# Fitting a helical minibinder to McbR

The chosen site on McbR, an HTH-type transcriptional regulator from Pseudomonadota, posed a mixed chemical problem. Greasy side chains lay among exposed backbone groups and charges of both signs, and a binder had to cover the hydrophobic surface without stranding the polar groups beside it. Every structure and binding effect here came from a prediction model, so each is a plausible estimate and none a measurement.

Target sequence: MQITALPDIARGSEMTGQEYAYRRLRHALMVGWLTPGASLTIRGLAESLDLSPTPIREALRRLSSENAIEVLGNRRLRVPDMTAGRFEELVALRETLEVHAAAQSLPHVSDLVISRMEGIDRGICAAQAAGDLDAITGLNQDFHRTLYELPPDHAAMPLIESVWLQLGPFQRLVKEDPDTVEPADAHDAIRAALAGRDAVALDAAIRRDVRSAARRVERYHFTKVTPA

Starting binder sequence: GRDRDRDRDGDDDEEEDEYARQPAKKFKKSIKKKKKEIKKLKKEIKNSKGPAPTIARLKYRVRLLRNQMRRLIGYRQIALRALQ

In silico complex, binder last:
């Protein structure tokens, strides 16, 4: 009932309160629901999730170890501060990991996978028309997961998600800015490279996707020029 | 457990309550500002004689402001529950 405050996720009957709190908070960070500069209270979060503070603090300790959250005075939580230098380092890691994952995935690509990714892109278009920013971000991540998880071990995927988790909050205010231009063909280029099994084109398309998103975030958060 | 936080020193209880009230007040102010901007844009859309792309851009801005307001309302709800 009261969990409409945070983006919702399904809770399995076997899921502990700590795991549920962790997954709820992690998802909120991944889709940028919790933005830089906002602060939430631990007590209010516990009440909102119908949990005691203990599993909330356990979840926050885990997120803090992932550099995804900062706890202030044992009472509040926020997104950690991000410098331009750290942002660039994380983007470079993102680019490196994602092109590696895409290359490892290419031998496993099938027409069924490409069709599934095309369906996700149609979902993104629908979410854009509805102005549903949580869905846009989540579906974009699902588009990439569908590709990067194809190798049996997909060892890069947990590392990629760690980087996405730290960067997620910084994407939201950019998407909320009507003056931000969305690249129209980034996913089209990726899907075309997959259809042709073209490793060189895939590498280039992933790098463009990562860097164009990063330039928009950098312009918004890390330059002196901010629209009035 | 949660009631035990209120068994502390009276000064600690007042600091806890003020600590929780500030975020809720801040979010309420931000929500009100977004509501005012939405009203302004909706009037501009209703009275617009501009081309369809200009009207579409204004409607898109309203959708983005509604998203921002929904998020801030969620933050405020969490802050208010700390006072329950």
């Amino acid at each position: 009932m009261q969990i409409t405050a945070l983006p919702d996720i399904a809770r399995g009957s076997e899921m502990t309160g700590q795991e549920y709190a962790y997954r709820r908070l992690r998802h909120a960070l991944m889709v940028g629901w919790l933005t830089p500069g906002a602060s939430l209270t631990i007590r209010g979060l516990a009440e909102s999730l119908d949990l005691s503070p203990t599993p909330i603090r356990e979840a926050l300790r885990r997120l803090s170890s992932e550099n995804a959250i900062e706890v202030l005075g044992n009472r509040r939580l926020r997104v950690p501060d991000m410098t331009a230098g750290r942002f660039e380092e994380l983007v470079a890691l993102r680019e490196t990991l994602e092109v590696h994952a895409a290359a490892q995935s290419l031998p496993h690509v099938s027409d069924l996978v490409i069709s599934r990714m095309e369906g996700i892109d149609r979902g993104i278009c629908a979410a854009q028309a509805a102005g549903d920013l949580d869905a846009i971000t989540g579906l974009n991540q699902d588009f990439h997961r569908t590709l990067y998880e194809l190798p049996p071990d997909h060892a890069a995927m947990p590392l990629i998600e760690s980087v996405w988790l730290q960067l997620g909050p910084f994407q939201r205010l950019v998407k909320e800015d009507p003056d931000t231009v969305e690249p129209a063909d980034a996913h089209d280029a990726i899907r075309a490279a997959l259809a042709g099994r073209d490793a060189v084109a895939l590498d280039a398309a992933i790098r463009r996707d990562v860097r164009s998103a990063a330039r928009r975030v950098e312009r918004y958060h890390f330059t002196k020029v901010t629209p009035a | 457990g949660r009631d035990r936080d209120r068994d502390r020193d009276g000064d600690d209880d007042e600091e806890e309550d003020e600590y929780a009230r500030q975020p809720a007040k801040k979010f309420k102010k931000s929500i009100k500002k977004k509501k005012k901007e939405i009203k302004k844009l909706k009037k501009e859309i209703k009275n617009s004689k501009g081309p369809a792309p200009t009207i579409a851009r204004l409607k898109y801005r309203v959708r983005l402001l509604r998203n921002q307001m929904r998020r801030l309302i969620g933050y405020r709800q969490i802050a208010l529950r700390a006072l329950q």

The 84-residue binder made most of its contacts through helix 2. Its Tyr75 and Ile78 rested on a patch around target Trp33 and Leu40, while its Asn67, Gln68 and Arg71 reached target Arg172 and Glu176. On helix 1, binder Tyr19 lay against the target's strand residues Arg75 and Arg76. Each design applied swaps to the incumbent, the best binder up to that point.

## Helix 1 and the middle of helix 2

The first design combined E15L, P23R and N67H. Its predicted affinity came out far behind that of the starting binder, which remained the incumbent. Binder Asn67 had packed against target Leu133 and hydrogen-bonded to target Arg172, whereas binder Glu15 had only grazed target Arg75 and binder Pro23 had no regular partner. The variant could not be placed reliably. A histidine ring may have fitted poorly where the small amide sat, but any of the swaps could have contributed.

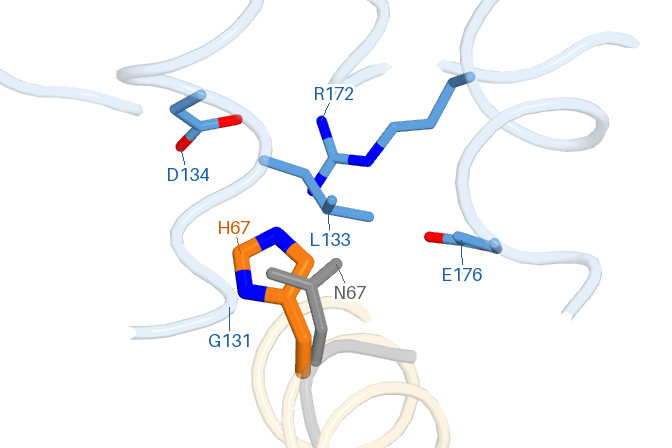
N67H near target Leu133 and Arg172, overlaid on the earlier pose, with the old side chain gray, the new one orange and target residues blue. In every panel, a dashed line is a polar contact in that particular model; a bond that most other predictions lack is treated as absent in the text.

Next came R6M, Y19W and R63K, which the model suggested greatly hindered recognition of the target. They were dropped. Binder Arg6 had made no lasting contact, and binder Arg63 had merely brushed the target around Ala130. Of the changed residues, only Tyr19 had packed firmly, against target Arg75 and Arg76. No dependable pose emerged to show what the larger indole did there.

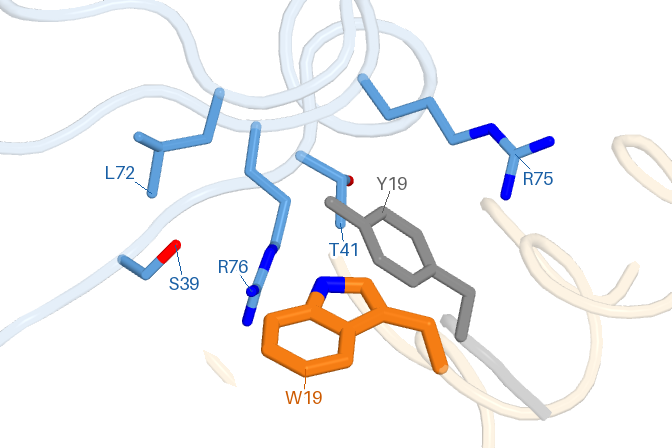
Y19W overlaid on the earlier pose, near target Ser39, Thr41, Arg75 and Arg76.

Y19L, G74L and Y75Q together were predicted to render the binder far less potent, and the incumbent stood. The pose shifted. Binder Leu19 lost the strand contact, while binder Leu74 reached target Ile3, Thr4 and Ala5. Binder Gln75 kept the tyrosine's hydrogen bonds to target Trp33 and Thr35 but no longer packed on target Leu34 or Ala38. An amide can imitate a hydroxyl's bonding without supplying a ring's broad face, which may have been part of the cost.

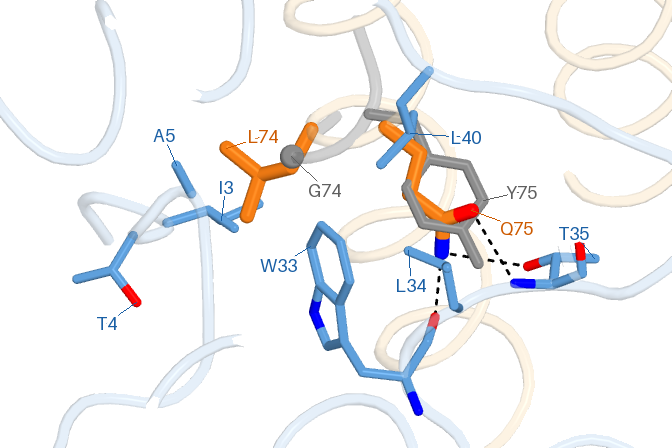
Y75Q and G74L with target Ile3, Thr4, Ala5, Trp33, Thr35 and Leu40.

With Y19F and R63K in place, predicted binding fell steeply, and the pair was not adopted. Both swaps were conservative: one removed a hydroxyl from the ring lying on target Arg75 and Arg76, and the other kept a positive charge near target Ala130. The model nevertheless found no convincing placement, a result the old contacts did not explain.

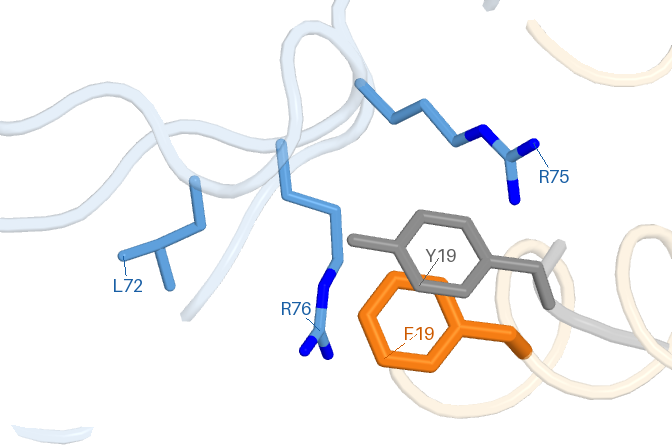
Y19F overlaid on the earlier pose, beside target Leu72, Arg75 and Arg76.

The computed affinity of the design carrying E15L and N67F came out far behind the incumbent's. Again the binder had no reliable pose. Phenylalanine could not reproduce the hydrogen bond from binder Asn67 to target Arg172, and leucine removed a negative charge near target Arg75. Because E15L had also accompanied N67H, the effects of the two positions could not be separated.

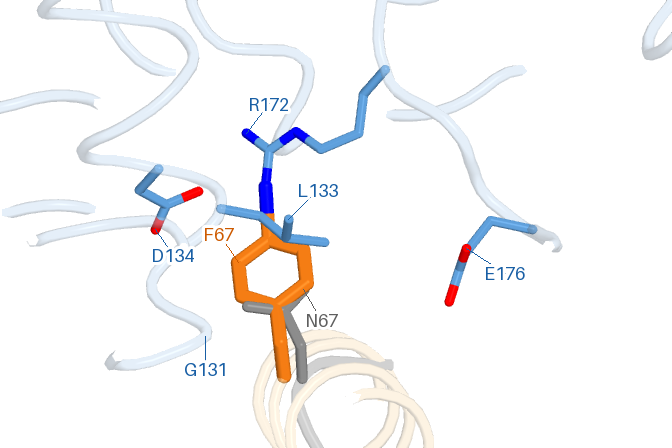
N67F among target Gly131, Leu133, Asp134, Arg172 and Glu176.

## The Ser39 loop and the binder's periphery

The following design joined Y19F, R61K and A79N. The model suggested that these enhanced recognition, and it became the incumbent. Binder Phe19 kept the packing on target Arg75 and Arg76, and binder Lys61 kept that on target Pro178. Binder Ala79 had lacked a stable contact, but Asn79 hydrogen-bonded to the backbone of target Ser39 and Thr41 and packed on target Leu40. Binder Phe27 also settled against target Ala38. A short amide suits exposed loop backbone, making A79N the likeliest contributor, although it was never tested alone.

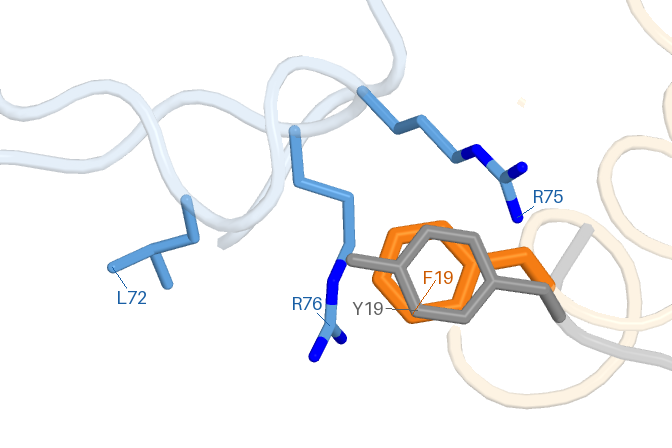
Y19F next to target Leu72, Arg75 and Arg76.

G1H and D17K were predicted to leave the binder about equally potent, so the incumbent was retained. Binder position 1 stayed clear of the target as either residue. The charge reversal at binder position 17 removed a salt bridge to target Arg43, while elsewhere binder Arg63 gained a hydrogen bond to the backbone of target Ala129. The lost bridge may have been worth little, as is common for exposed ion pairs.

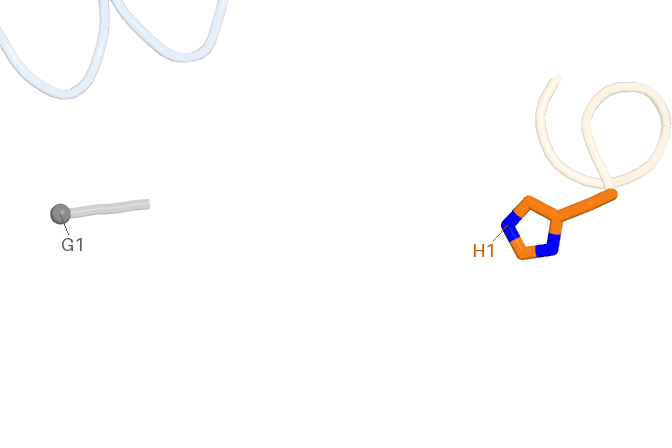
G1H, with the old binder overlaid on the new pose and no target residue near enough to draw.

With F27Y and R63K in place, modelled binding rose, and both swaps were carried forward. Binder Phe27 had packed on target Ala38, whereas Tyr27 hydrogen-bonded to the backbone of target Ser39. At binder position 63, arginine's packing on target Gly131 gave way to a lysine hydrogen bond with the backbone of target Ala129. Both changes plausibly helped by satisfying exposed backbone. Y19F and R63K, so unfavorable as a pair on the starting binder, now coexisted in the incumbent, suggesting that their effect depended on the surrounding sequence.

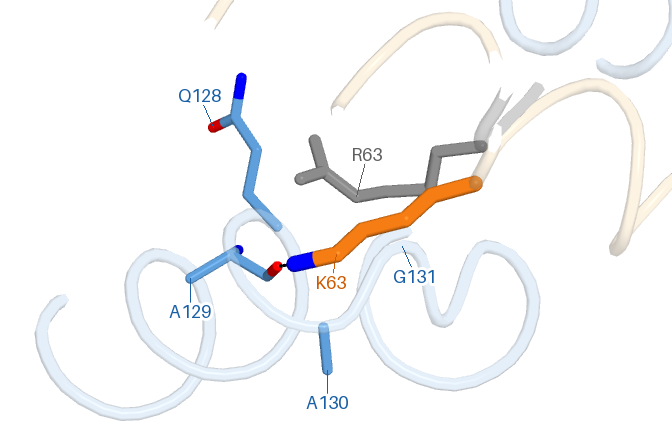
R63K beside target Gln128, Ala129, Ala130 and Gly131.

## The Trp33 patch and its surroundings

For the design with K63Y and Y75T, predicted affinity came out far behind, and neither swap was kept. Binder Tyr63 packed on target Gln128, Gly131 and Leu133 but gave up the bond to target Ala129. Binder Thr75 retained only the contact with target Leu40, losing the tyrosine's hydrogen bonds and its packing on target Trp33, Leu34 and Ala38. Threonine was probably too short to deliver its hydroxyl to the same place. Binder Asn67 also lost its bond to target Arg172, and new backbone bonds nearby did not appear to compensate.

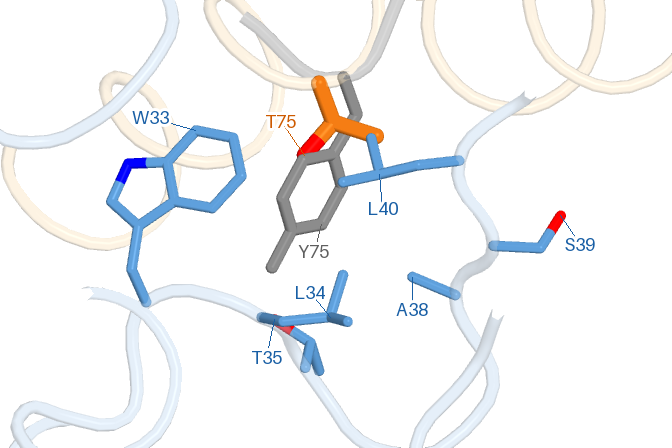
Y75T facing target Trp33, Leu34, Thr35, Ala38 and Leu40.

P23Q and Q77E followed. According to the model they enhanced recognition, and this design took over as incumbent. Binder Gln23 packed on target Ser39 as the proline had, and binder Glu77 lost the glutamine's faint contact with the target's N-terminus. The gains lay elsewhere: binder Asp13 formed a salt bridge with target Arg43, and binder Glu16 packed on target Thr41 and bonded to the backbone of target Arg43. Proline interrupts helical hydrogen bonding, so removing it may have let helix 1 sit better, though Q77E could have shared the credit.

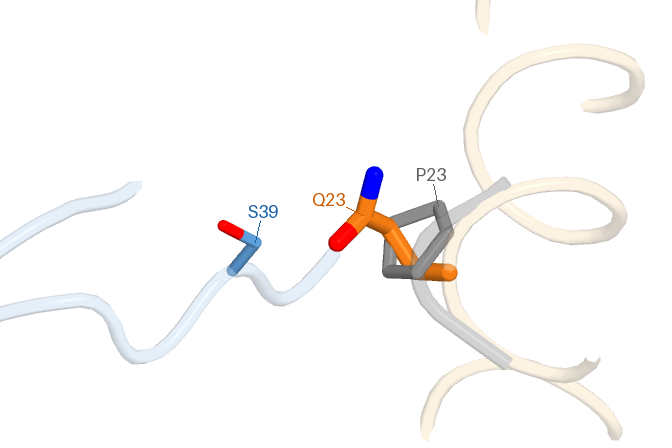
P23Q beside target Ser39.

F19E, Q23T and Y75S were expected to render the binder much less potent, and were discarded. Binder Phe19 had by then been packing on target Ser39, Thr41 and Arg76; Glu19 only skimmed target Arg75, despite the complementary charge. Binder Thr23 still met target Ser39. Binder Ser75 made just glancing contact with target Trp33 and Leu40 and formed none of the tyrosine's hydrogen bonds. Losing an aromatic ring from each helix was the probable cause.

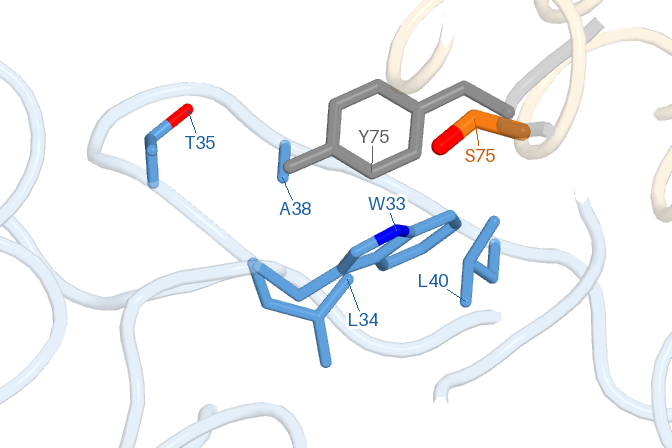
Y75S near target Trp33, Thr35, Ala38 and Leu40.

With Q68D and Y75F in place, predicted binding fell, though less sharply, and the incumbent held. Binder Asp68 traded the glutamine's backbone bond to target Glu176 for a salt bridge with target Arg172 and packing on target Val174. Binder Phe75 still covered the hydrophobic patch but could not hydrogen-bond to target Trp33 or Thr35. Alongside the glutamine, threonine and serine variants, this suggested that both the ring and the hydroxyl of binder Tyr75 mattered, although each replacement had come with other swaps.

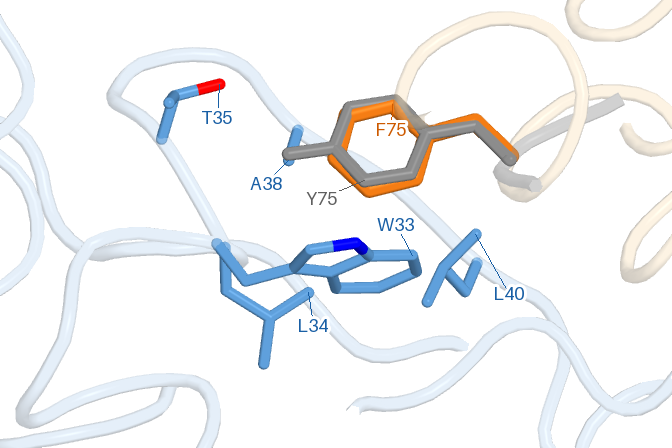
Y75F against target Trp33, Leu34, Thr35, Ala38 and Leu40.

## The faces near target Leu40 and Leu133

The computed affinity of the N67R and I78R design came out far behind, leaving the incumbent unchanged. No credible pose was found. Binder Ile78 had nestled against target Trp33, Leu40, Gly44 and Leu45, an unwelcoming place for a charge. Binder Arg67 would have put a positive group beside target Arg172, where asparagine had offered a hydrogen bond. Either mismatch might have been enough.

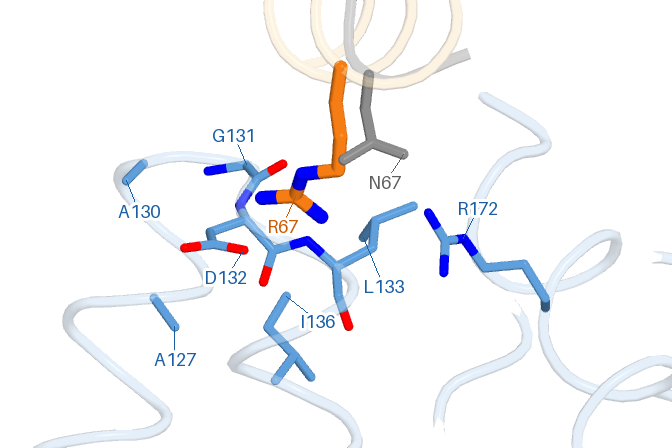
N67R overlaid on the earlier pose, near target Leu133, Ile136 and Arg172.

Another design brought together D13E, F19W and E77V. The model suggested that they scarcely affected recognition, and they were not carried forward. Binder Glu13 preserved the salt bridge to target Arg43, and binder position 77 remained out of contact. Binder Trp19 kept the phenylalanine's packing and added target Leu40, while binder Glu16 lost its backbone bond to target Arg43. Tryptophan therefore fitted in this background, so bulk alone was unlikely to explain the earlier Y19W result.

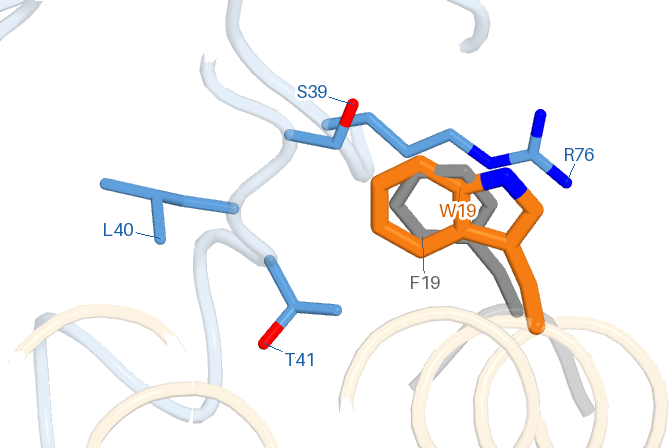
F19W with target Ser39, Leu40, Thr41 and Arg76.

L64R and R70S were predicted to leave the binder about as potent as the incumbent, which stayed. Binder Arg64 retained the leucine's packing on target Leu133 and Pro178, and added packing on target Glu176, a backbone bond to target Lys175 and a salt bridge with target Glu182. Binder position 70 had no regular partner before or after. The new polar contacts may only have repaid the cost of desolvating and ordering a long, flexible side chain.

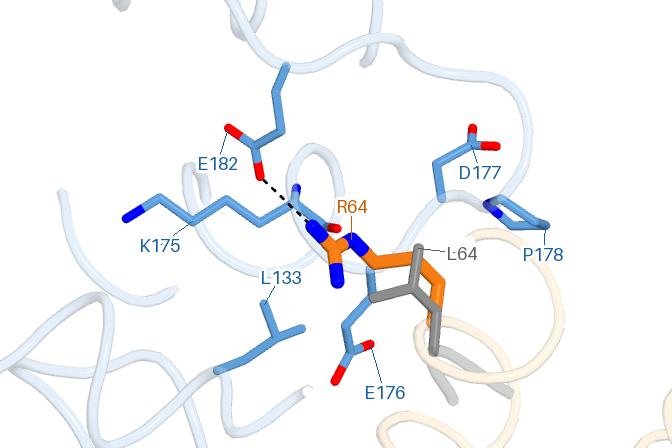
L64R among target Leu133, Lys175, Glu176, Pro178 and Glu182.

## The resulting interface

The best design overall carried Y19F, P23Q, F27Y, R61K, R63K, Q77E and A79N. It was predicted to bind far better than the starting binder, with a confidently modelled interface.

Final binder sequence: GRDRDRDRDGDDDEEEDEFARQQAKKYKKSIKKKKKEIKKLKKEIKNSKGPAPTIARLKYKVKLLRNQMRRLIGYREINLRALQ

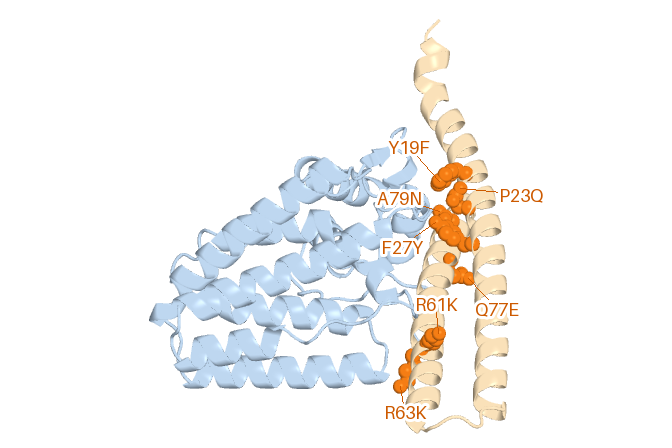
The whole final complex, with the target pale blue, the binder pale orange and side chains that differ from the start as orange spheres.

The predictions favored a core on helix 2: tyrosine at binder position 75, to pack and hydrogen-bond around target Trp33 and Thr35, and a hydrophobic side chain such as Ile78 against target Leu40 and Leu45. Binder Asn67, Gln68 and Arg71 tied this core to target Arg172 and Glu176. Around it, the favored designs offered polar groups to exposed target backbone, with binder Asn79 and Tyr27 at the Ser39 loop and binder Lys63 at Ala129. On helix 1, they had an aromatic ring at position 19, glutamine in place of proline at 23, and acidic residues facing target Arg43 and Arg75.

The predictions argued against replacing binder Tyr75, placing a charge at position 78, enlarging Asn67 or removing the ring at position 19, although each warning rested on combined swaps. Extra contacts at the rim, as with binder Trp19 or Arg64, did not ensure stronger predicted binding.